Reading Mutations at the Interface of a Minibinder and an NlpC/P60 Domain

The target is an NlpC/P60 domain-containing protein from Verrucomicrobiota, and the sequence here may cover just one domain of it.

Target sequence: MNAPVSVQRAIWAANQLRTKPYRFGGGHKTFHDNAYDCSGTVSYALAGAGLVSVPLSSKEFRAFGSRGPGKWITVYARNGHTFAIIAGLRLDTTSPHNPSRRWAPRWQPTERTPRGFEARHPFGL

The binder is a helical minibinder of 65 residues.

Starting binder: METKVKKIEKFMKENEKEIKEELGGAYEDILEILKKKSNKKKDKAVFIFLEIFFANKEDFKKILQ

Modelled complex:
């Protein structure tokens, strides 16, 4: 199964962030920062794919693109947190050991309870 | 007979340098995901994620065989 090039670009962008620490507000003044928060992480990945032109907040992601899960990219957003499913893996800034703790951006298993999150996807993805 | 997970792990270890050049730190994240209790949904997601970048590599194609 061949993914669109934009999916590859989103993954490449996200992979640049793994060494960056979590910081509230990180990645929002510009895409290139030394630390990233939840929505800054998702914004950076989507910017690499050409799917956003400015960083979006978690609140703004609740109205991003089309409603519902996407085939390749789904953004889950609520006020206060955002994560993405890209090609079946979860890009998230929540600790893999404690979901109430923040963490550097990482690929994690898809499974996370989406309760309270809006599901959104880029048009056509 | 090797399981699909063990074939993916073998592919990862035998091609570590190339995978790290392509995916950077995602290499470590994928290994952590594979360490968790196996389930078909998780394993399929890892396979598809890797397939995006390595579909044409002969060692990767052997995972399906």
């Amino acid at each position: 199964m061949n993914a669109p090039v934009s999916v590859q670009r989103a993954i490449w962008a996200a992979n640049q962030l793994r060494t960056k620490p979590y910081r509230f507000g990180g990645g929002h003044k510009t895409f290139h920062d030394n630390a990233y928060d939840c929505s800054g992480t998702v914004s950076y990945a989507l910017a690499g794919a050409g799917l956003v032109s400015v960083p979006l907040s978690s609140k703004e992601f609740r109205a991003f693109g089309s409603r519902g899960p996407g085939k390749w990219i789904t953004v889950y957003a609520r006020n206060g947190h955002t994560f993405a499913i890209i090609a079946g893996l979860r890009l998230d800034t929540t600790s893999p050991h404690n979901p109430s703790r923040r963490w550097a951006p990482r690929w994690q298993p898809t499974e996370r309870t989406p309760r309270g999150f809006e599901a959104r996807h880029p048009f056509g993805l | 007979m090797e399981t699909k997970v063990k074939k993916i792990e073998k592919f990862m270890k035998e091609n570590e340098k190339e995978i790290k050049e392509e995916l950077g730190g995602a290499y470590e994240d994928i290994l952590e995901i594979l360490k968790k209790k196996s389930n078909k949904k998780k394993d399929k997601a890892v396979f598809i994620f890797l397939e995006i970048f390595f579909a044409n590599k002969e060692d990767f194609k052997k995972i399906l065989q």

The site on the target combines a helical face (V7, Q8, I11, W12, N15, R18), strand residues including L89, R106 and W107, and loop residues including A3, K71, W72, A87 and P109. All structures and outcomes here come from computational prediction, not measurement, and real binding may differ. Each mutant is compared with the reference, the best design up to that point. Mutations are always in the binder.

Q: Is there any binding penalty from A26->S, in helix 2?

A: Yes, a large one is predicted. A26 only grazes the target's N15, R18 and W107, yet with serine the model cannot place the binder reliably. The spot may have little tolerance for anything larger or more polar than a methyl group.

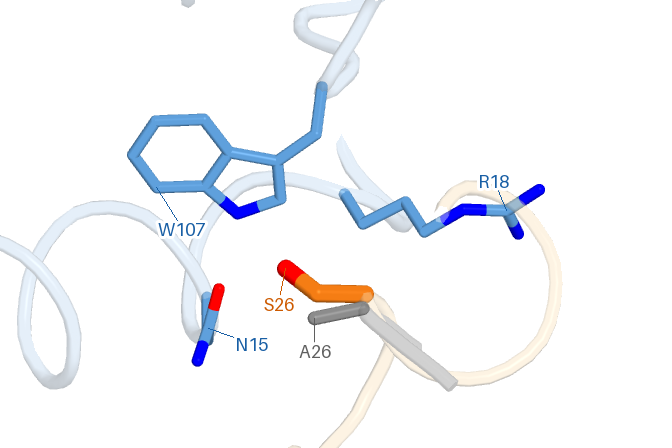
A26->S laid onto the earlier design's pose near target N15, R18 and W107, with the old side chain gray, the new one orange and target residues blue. In every panel, a dashed line is a polar contact in that particular model; the text follows the consensus of the predictions, so the two can differ.

Q: Would a mutant with G25->A and I33->W, both in helix 2, bind more weakly than the reference, or more strongly?

A: Much more weakly, the model predicts. In the reference, G25's backbone hydrogen-bonds to target R18, and I33 rests against target L89, Q108 and P109. The mutant has no dependable binding position. Both mutations add bulk, and either could be responsible.

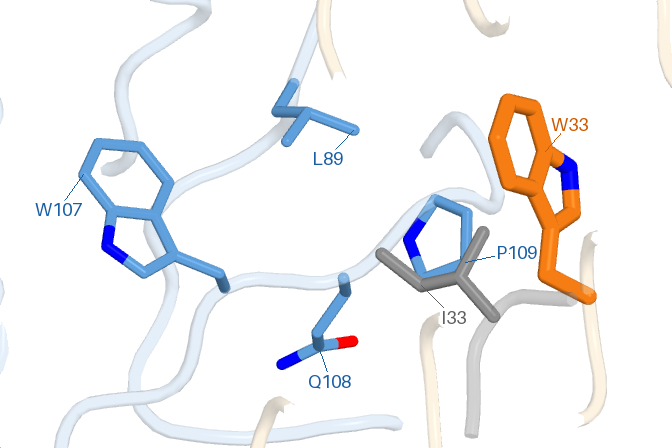
I33->W beside target L89, W107, Q108 and P109.

Q: Is L23->T, in helix 1, better, worse or the same for binding?

A: Far worse, by prediction. L23's backbone hydrogen-bonds to target N15, whereas threonine hardly reaches it. Binder E22 also loses its hold on target W12, and binder F53 leaves target Q8. Leucine may help keep this stretch of backbone in position.

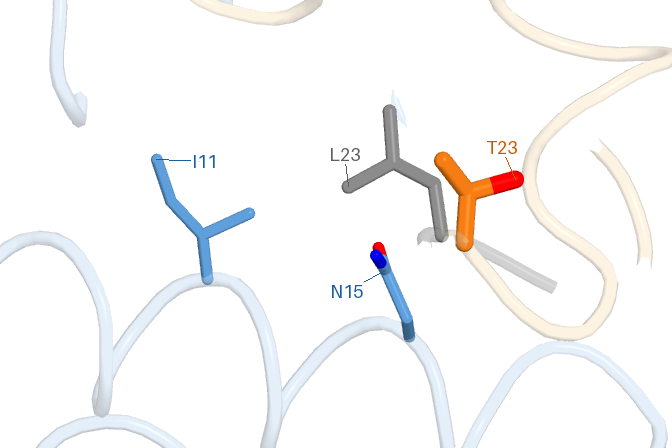
L23->T with target I11 and N15.

Q: Is the binder improved by I48->K and E51->S, in helix 3?

A: It appears so: predicted binding is better, and this mutant becomes the reference. I48 only brushes target W72 and A87. Lysine lies against both and hydrogen-bonds to the backbone of target K71, a job suited to its long hydrocarbon stem and amino tip. Position 51 skims target M1 before and after.

Binder F49 gains packing and a backbone-to-backbone hydrogen bond with target A87, and binder I52's backbone bonds to target Q8, though binder D29 loses its packing against target R18. The contacts point toward K48, but neither mutation is tested alone.

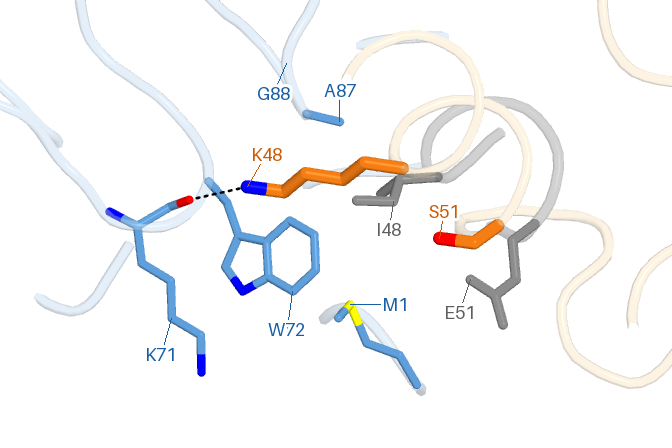
I48->K and E51->S with target M1, K71, W72, A87 and G88.

Q: How does A55->P, in the loop after helix 3, rate: helpful, harmful or neutral?

A: Harmful in the prediction. Alanine's faint contact with target M1 disappears, and binder I52 comes away from target I11. Proline restricts the backbone and may disturb the end of the helix.

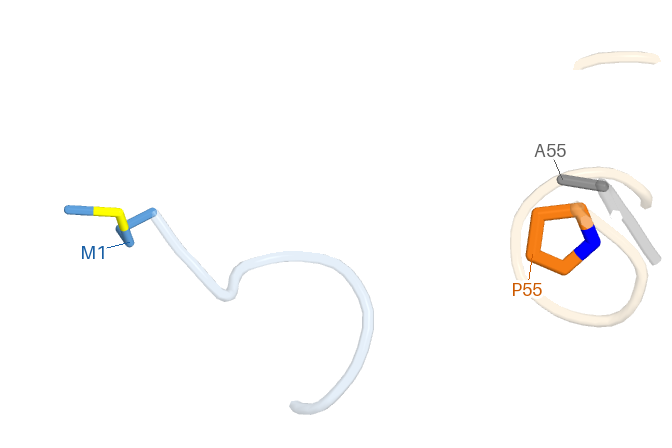
A55->P near target M1.

Q: Do E32->Q in helix 2 and I52->F in helix 3 carry a binding penalty?

A: Yes, and it is expected to be large. E32's marginal contact with target H97 fades. I52 nestles among target A3, Q8, I11, W72 and A87; phenylalanine reaches V7 but gives up A87 and the backbone bond to Q8. Binder K48 loses target K71 and W72, and binder F49 loses its bond to A87. The ring may push helix 3 out of place, although E32->Q could contribute.

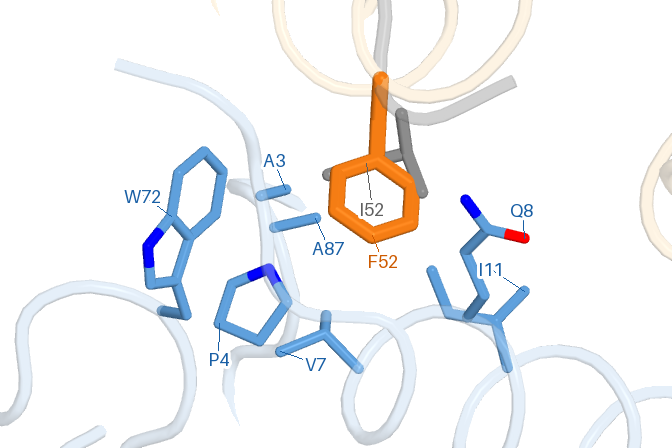
I52->F among target A3, P4, V7, Q8, I11, W72 and A87.

Q: Would A26->S, made in the reference that carries K48 and S51, weaken or strengthen binding?

A: It is predicted to weaken it greatly. Where alanine makes only light contact, serine presses against target N15 and hydrogen-bonds to it. However, binder E22 loses its backbone bond to target W12, binder D29 leaves target R106, and binder K48 loses its bond to target K71. Accommodating the hydroxyl seems to cost more than its new bond returns.

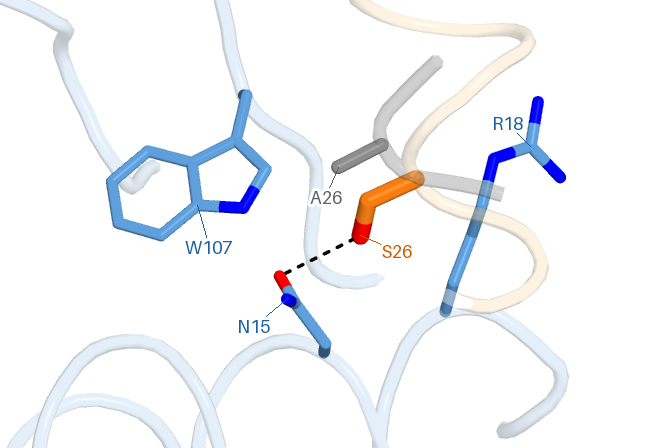
A26->S with target N15, R18 and W107.

Q: Does E22->G, in helix 1, make binding better, worse or no different?

A: Much worse, as modelled. E22 lies along target W12 and hydrogen-bonds to it through both side chain and backbone. Glycine, with no side chain, scarcely meets W12. Farther off, binder F49 separates from target A87, and binder I52 loses its backbone bond to target Q8. E22 appears to be an anchor.

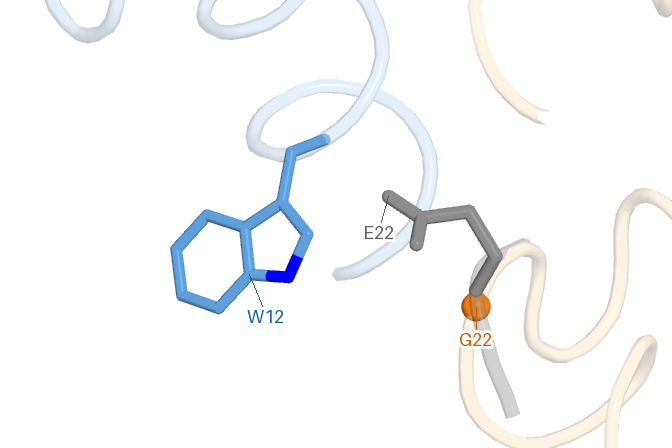
E22->G beside target W12.

Q: Do D29->Y in helix 2 and S51->G in helix 3 improve the binder?

A: It appears not; predicted binding falls sharply, and no reliable complex emerges. D29 forms a salt bridge with target R18, sits against R106 and W107, and hydrogen-bonds to W107's backbone. A large, neutral tyrosine cannot supply that salt bridge. S51 has only a glancing contact with target M1, but glycine could loosen helix 3, so the cause stays uncertain.

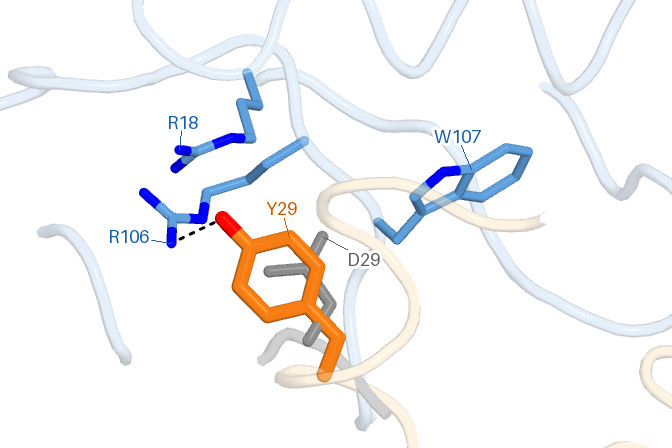
D29->Y with target R18, R106 and W107.

Q: Does E22->L help, hurt or make no difference?

A: It hurts badly in the model. Leucine loses glutamate's hydrogen bonds and packing with target W12, leaving only slight contact. Taken with the glycine result, this suggests that greasy bulk cannot replace glutamate's reach and hydrogen-bonding tip.

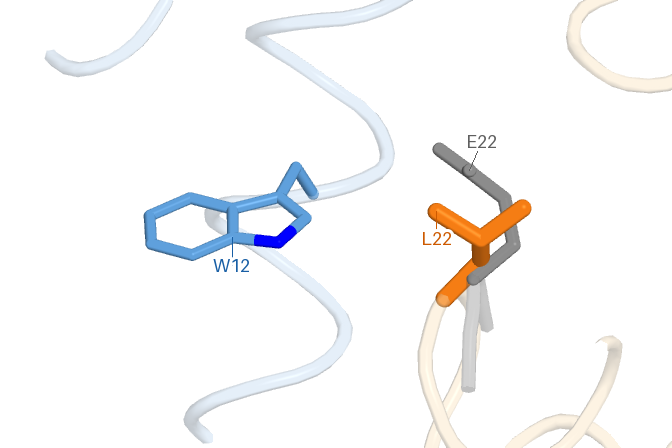
E22->L beside target W12.

Q: Is there a cost to binding from I52->E?

A: Yes, a heavy predicted cost. Glutamate keeps target A3, W72 and A87 and hydrogen-bonds to A3's backbone, but loses isoleucine's contacts with Q8 and I11. The bonds from binder K48 to target K71 and binder F49 to target A87 break, and binder F53 leaves target W12. A charge is probably ill suited to this largely nonpolar patch.

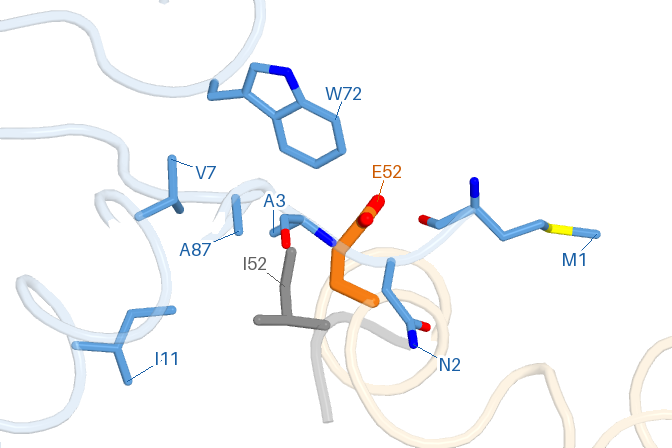
I52->E among target M1, N2, A3, V7, I11, W72 and A87.

Q: Would the A55->G mutant be a weaker or a stronger binder?

A: Weaker, according to the prediction. As with proline, the light contact with target M1 goes and binder I52 leaves target I11. Binder F49 also parts from target A87. Since both a rigid and a flexible replacement do worse, alanine may matter by favoring a helix-like backbone here.

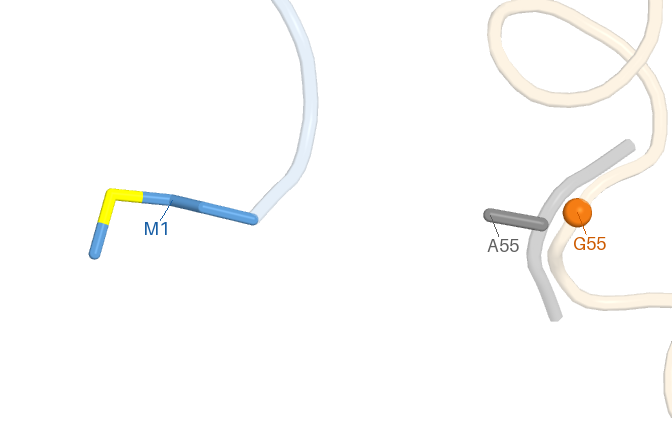
A55->G near target M1.

Q: Is L23->N better than the reference, worse or the same?

A: Its computed binding is far worse. Asparagine's side chain hydrogen-bonds to target N15 in place of leucine's backbone bond, and binder A26 moves against N15. Meanwhile, binder E22 and I52 lose their backbone bonds to target W12 and Q8, respectively. As with threonine, a smaller polar residue seems to unsettle the neighboring anchor.

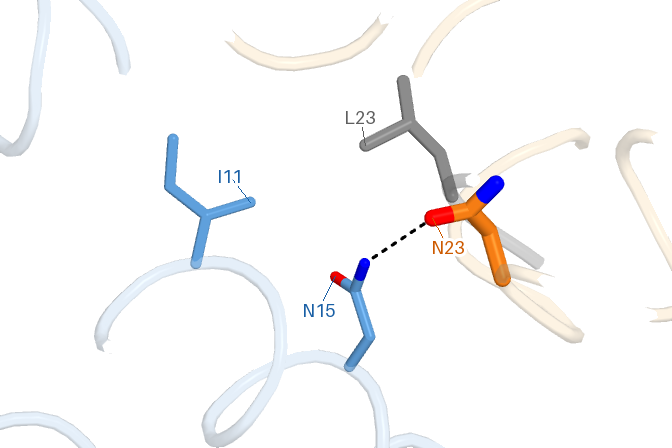
L23->N with target I11 and N15.

Q: Does A26->E improve the binder?

A: Apparently not; predicted binding is much worse. Alanine's light contacts with target N15, R18 and W107 give way to a complex the model cannot settle on. Although R18 offers an opposite charge, glutamate probably does not fit a spot that disfavors even serine.

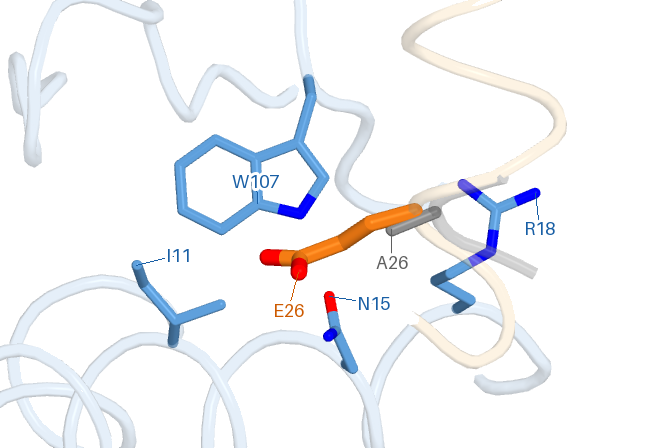
A26->E laid onto the earlier design's pose near target I11, N15, R18 and W107.

Q: How does I52->V rate: a help, a hindrance or neutral?

A: A predicted help, and this mutant becomes the reference. Valine keeps target A3, Q8, I11 and W72 and the backbone bond to Q8, while trading A87 for V7. Reaching V7 is unlikely to be the whole explanation, since phenylalanine does so too. More plausibly, a slightly smaller nonpolar side chain fits without displacing its neighbors.

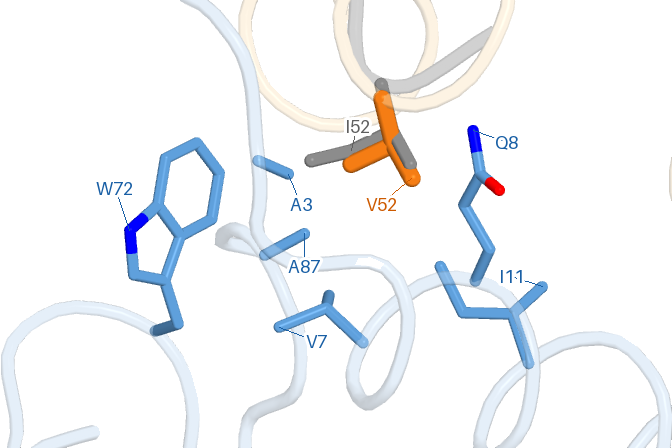
I52->V among target A3, V7, Q8, I11, W72 and A87.

Q: Is there any binding penalty from E2->L, in the N-terminal loop, together with A26->S?

A: Yes, a large one is expected. Position 2 makes no lasting contact with the target as either residue. Serine turns alanine's light contacts into hydrogen bonds with target N15 and W107, but binder E22 and D29 lose their packing against target W12 and R106, respectively. The earlier serine mutants make A26->S the likelier cause, though E2->L is never tested alone.

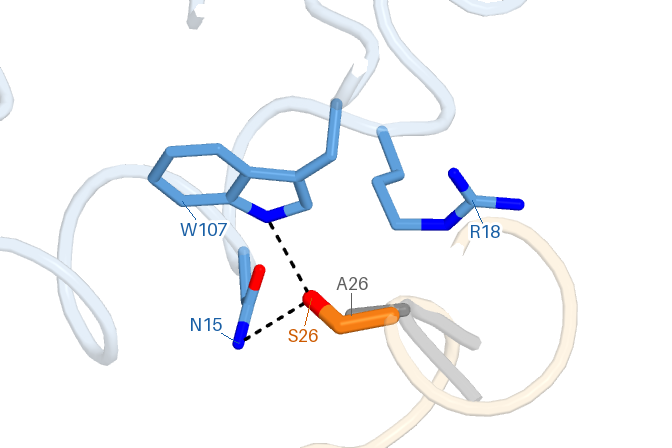
A26->S with target N15, R18 and W107.

The best design overall carries I48->K, E51->S and I52->V. It is predicted to bind far better than the starting binder, with a confidently modelled interface.

Final binder: METKVKKIEKFMKENEKEIKEELGGAYEDILEILKKKSNKKKDKAVFKFLSVFFANKEDFKKILQ

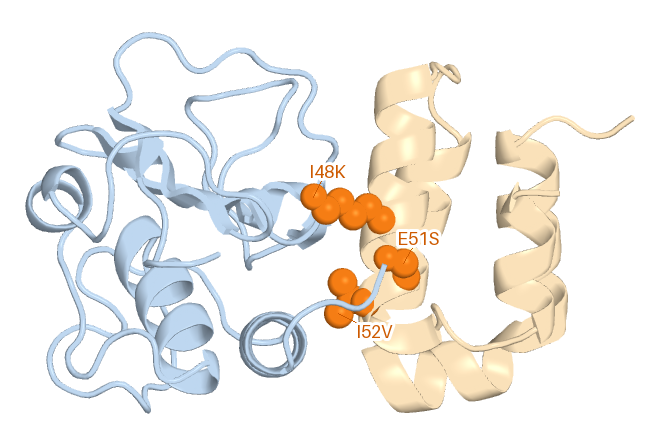
The whole final complex, with the target pale blue, the binder pale orange and side chains that differ from the start as orange spheres.

For this target, the predictions favor a binder with glutamate at 22 to engage target W12, leucine at 23 with its backbone bonded to target N15, and a small, nonpolar alanine at 26. The best design also retains G25 and the acidic D29 at target R18, and I33 against target L89 and P109, though these are only ever changed alongside another mutation.

On helix 3, the predictions favor a compact nonpolar residue at 52, with valine the best tried, and probably lysine at 48 to span target W72 and reach K71's backbone. Binder F49 and F53, never mutated, cover the nonpolar surface around target I11. Just beyond the helix, alanine at 55 is preferred to proline or glycine.

They disfavor small polar residues at 23, serine or glutamate at 26, glycine or leucine at 22, and a negative charge or possibly an aromatic ring at 52. Above all, they argue against gaining a new hydrogen bond at the expense of contacts that already hold the binder in place.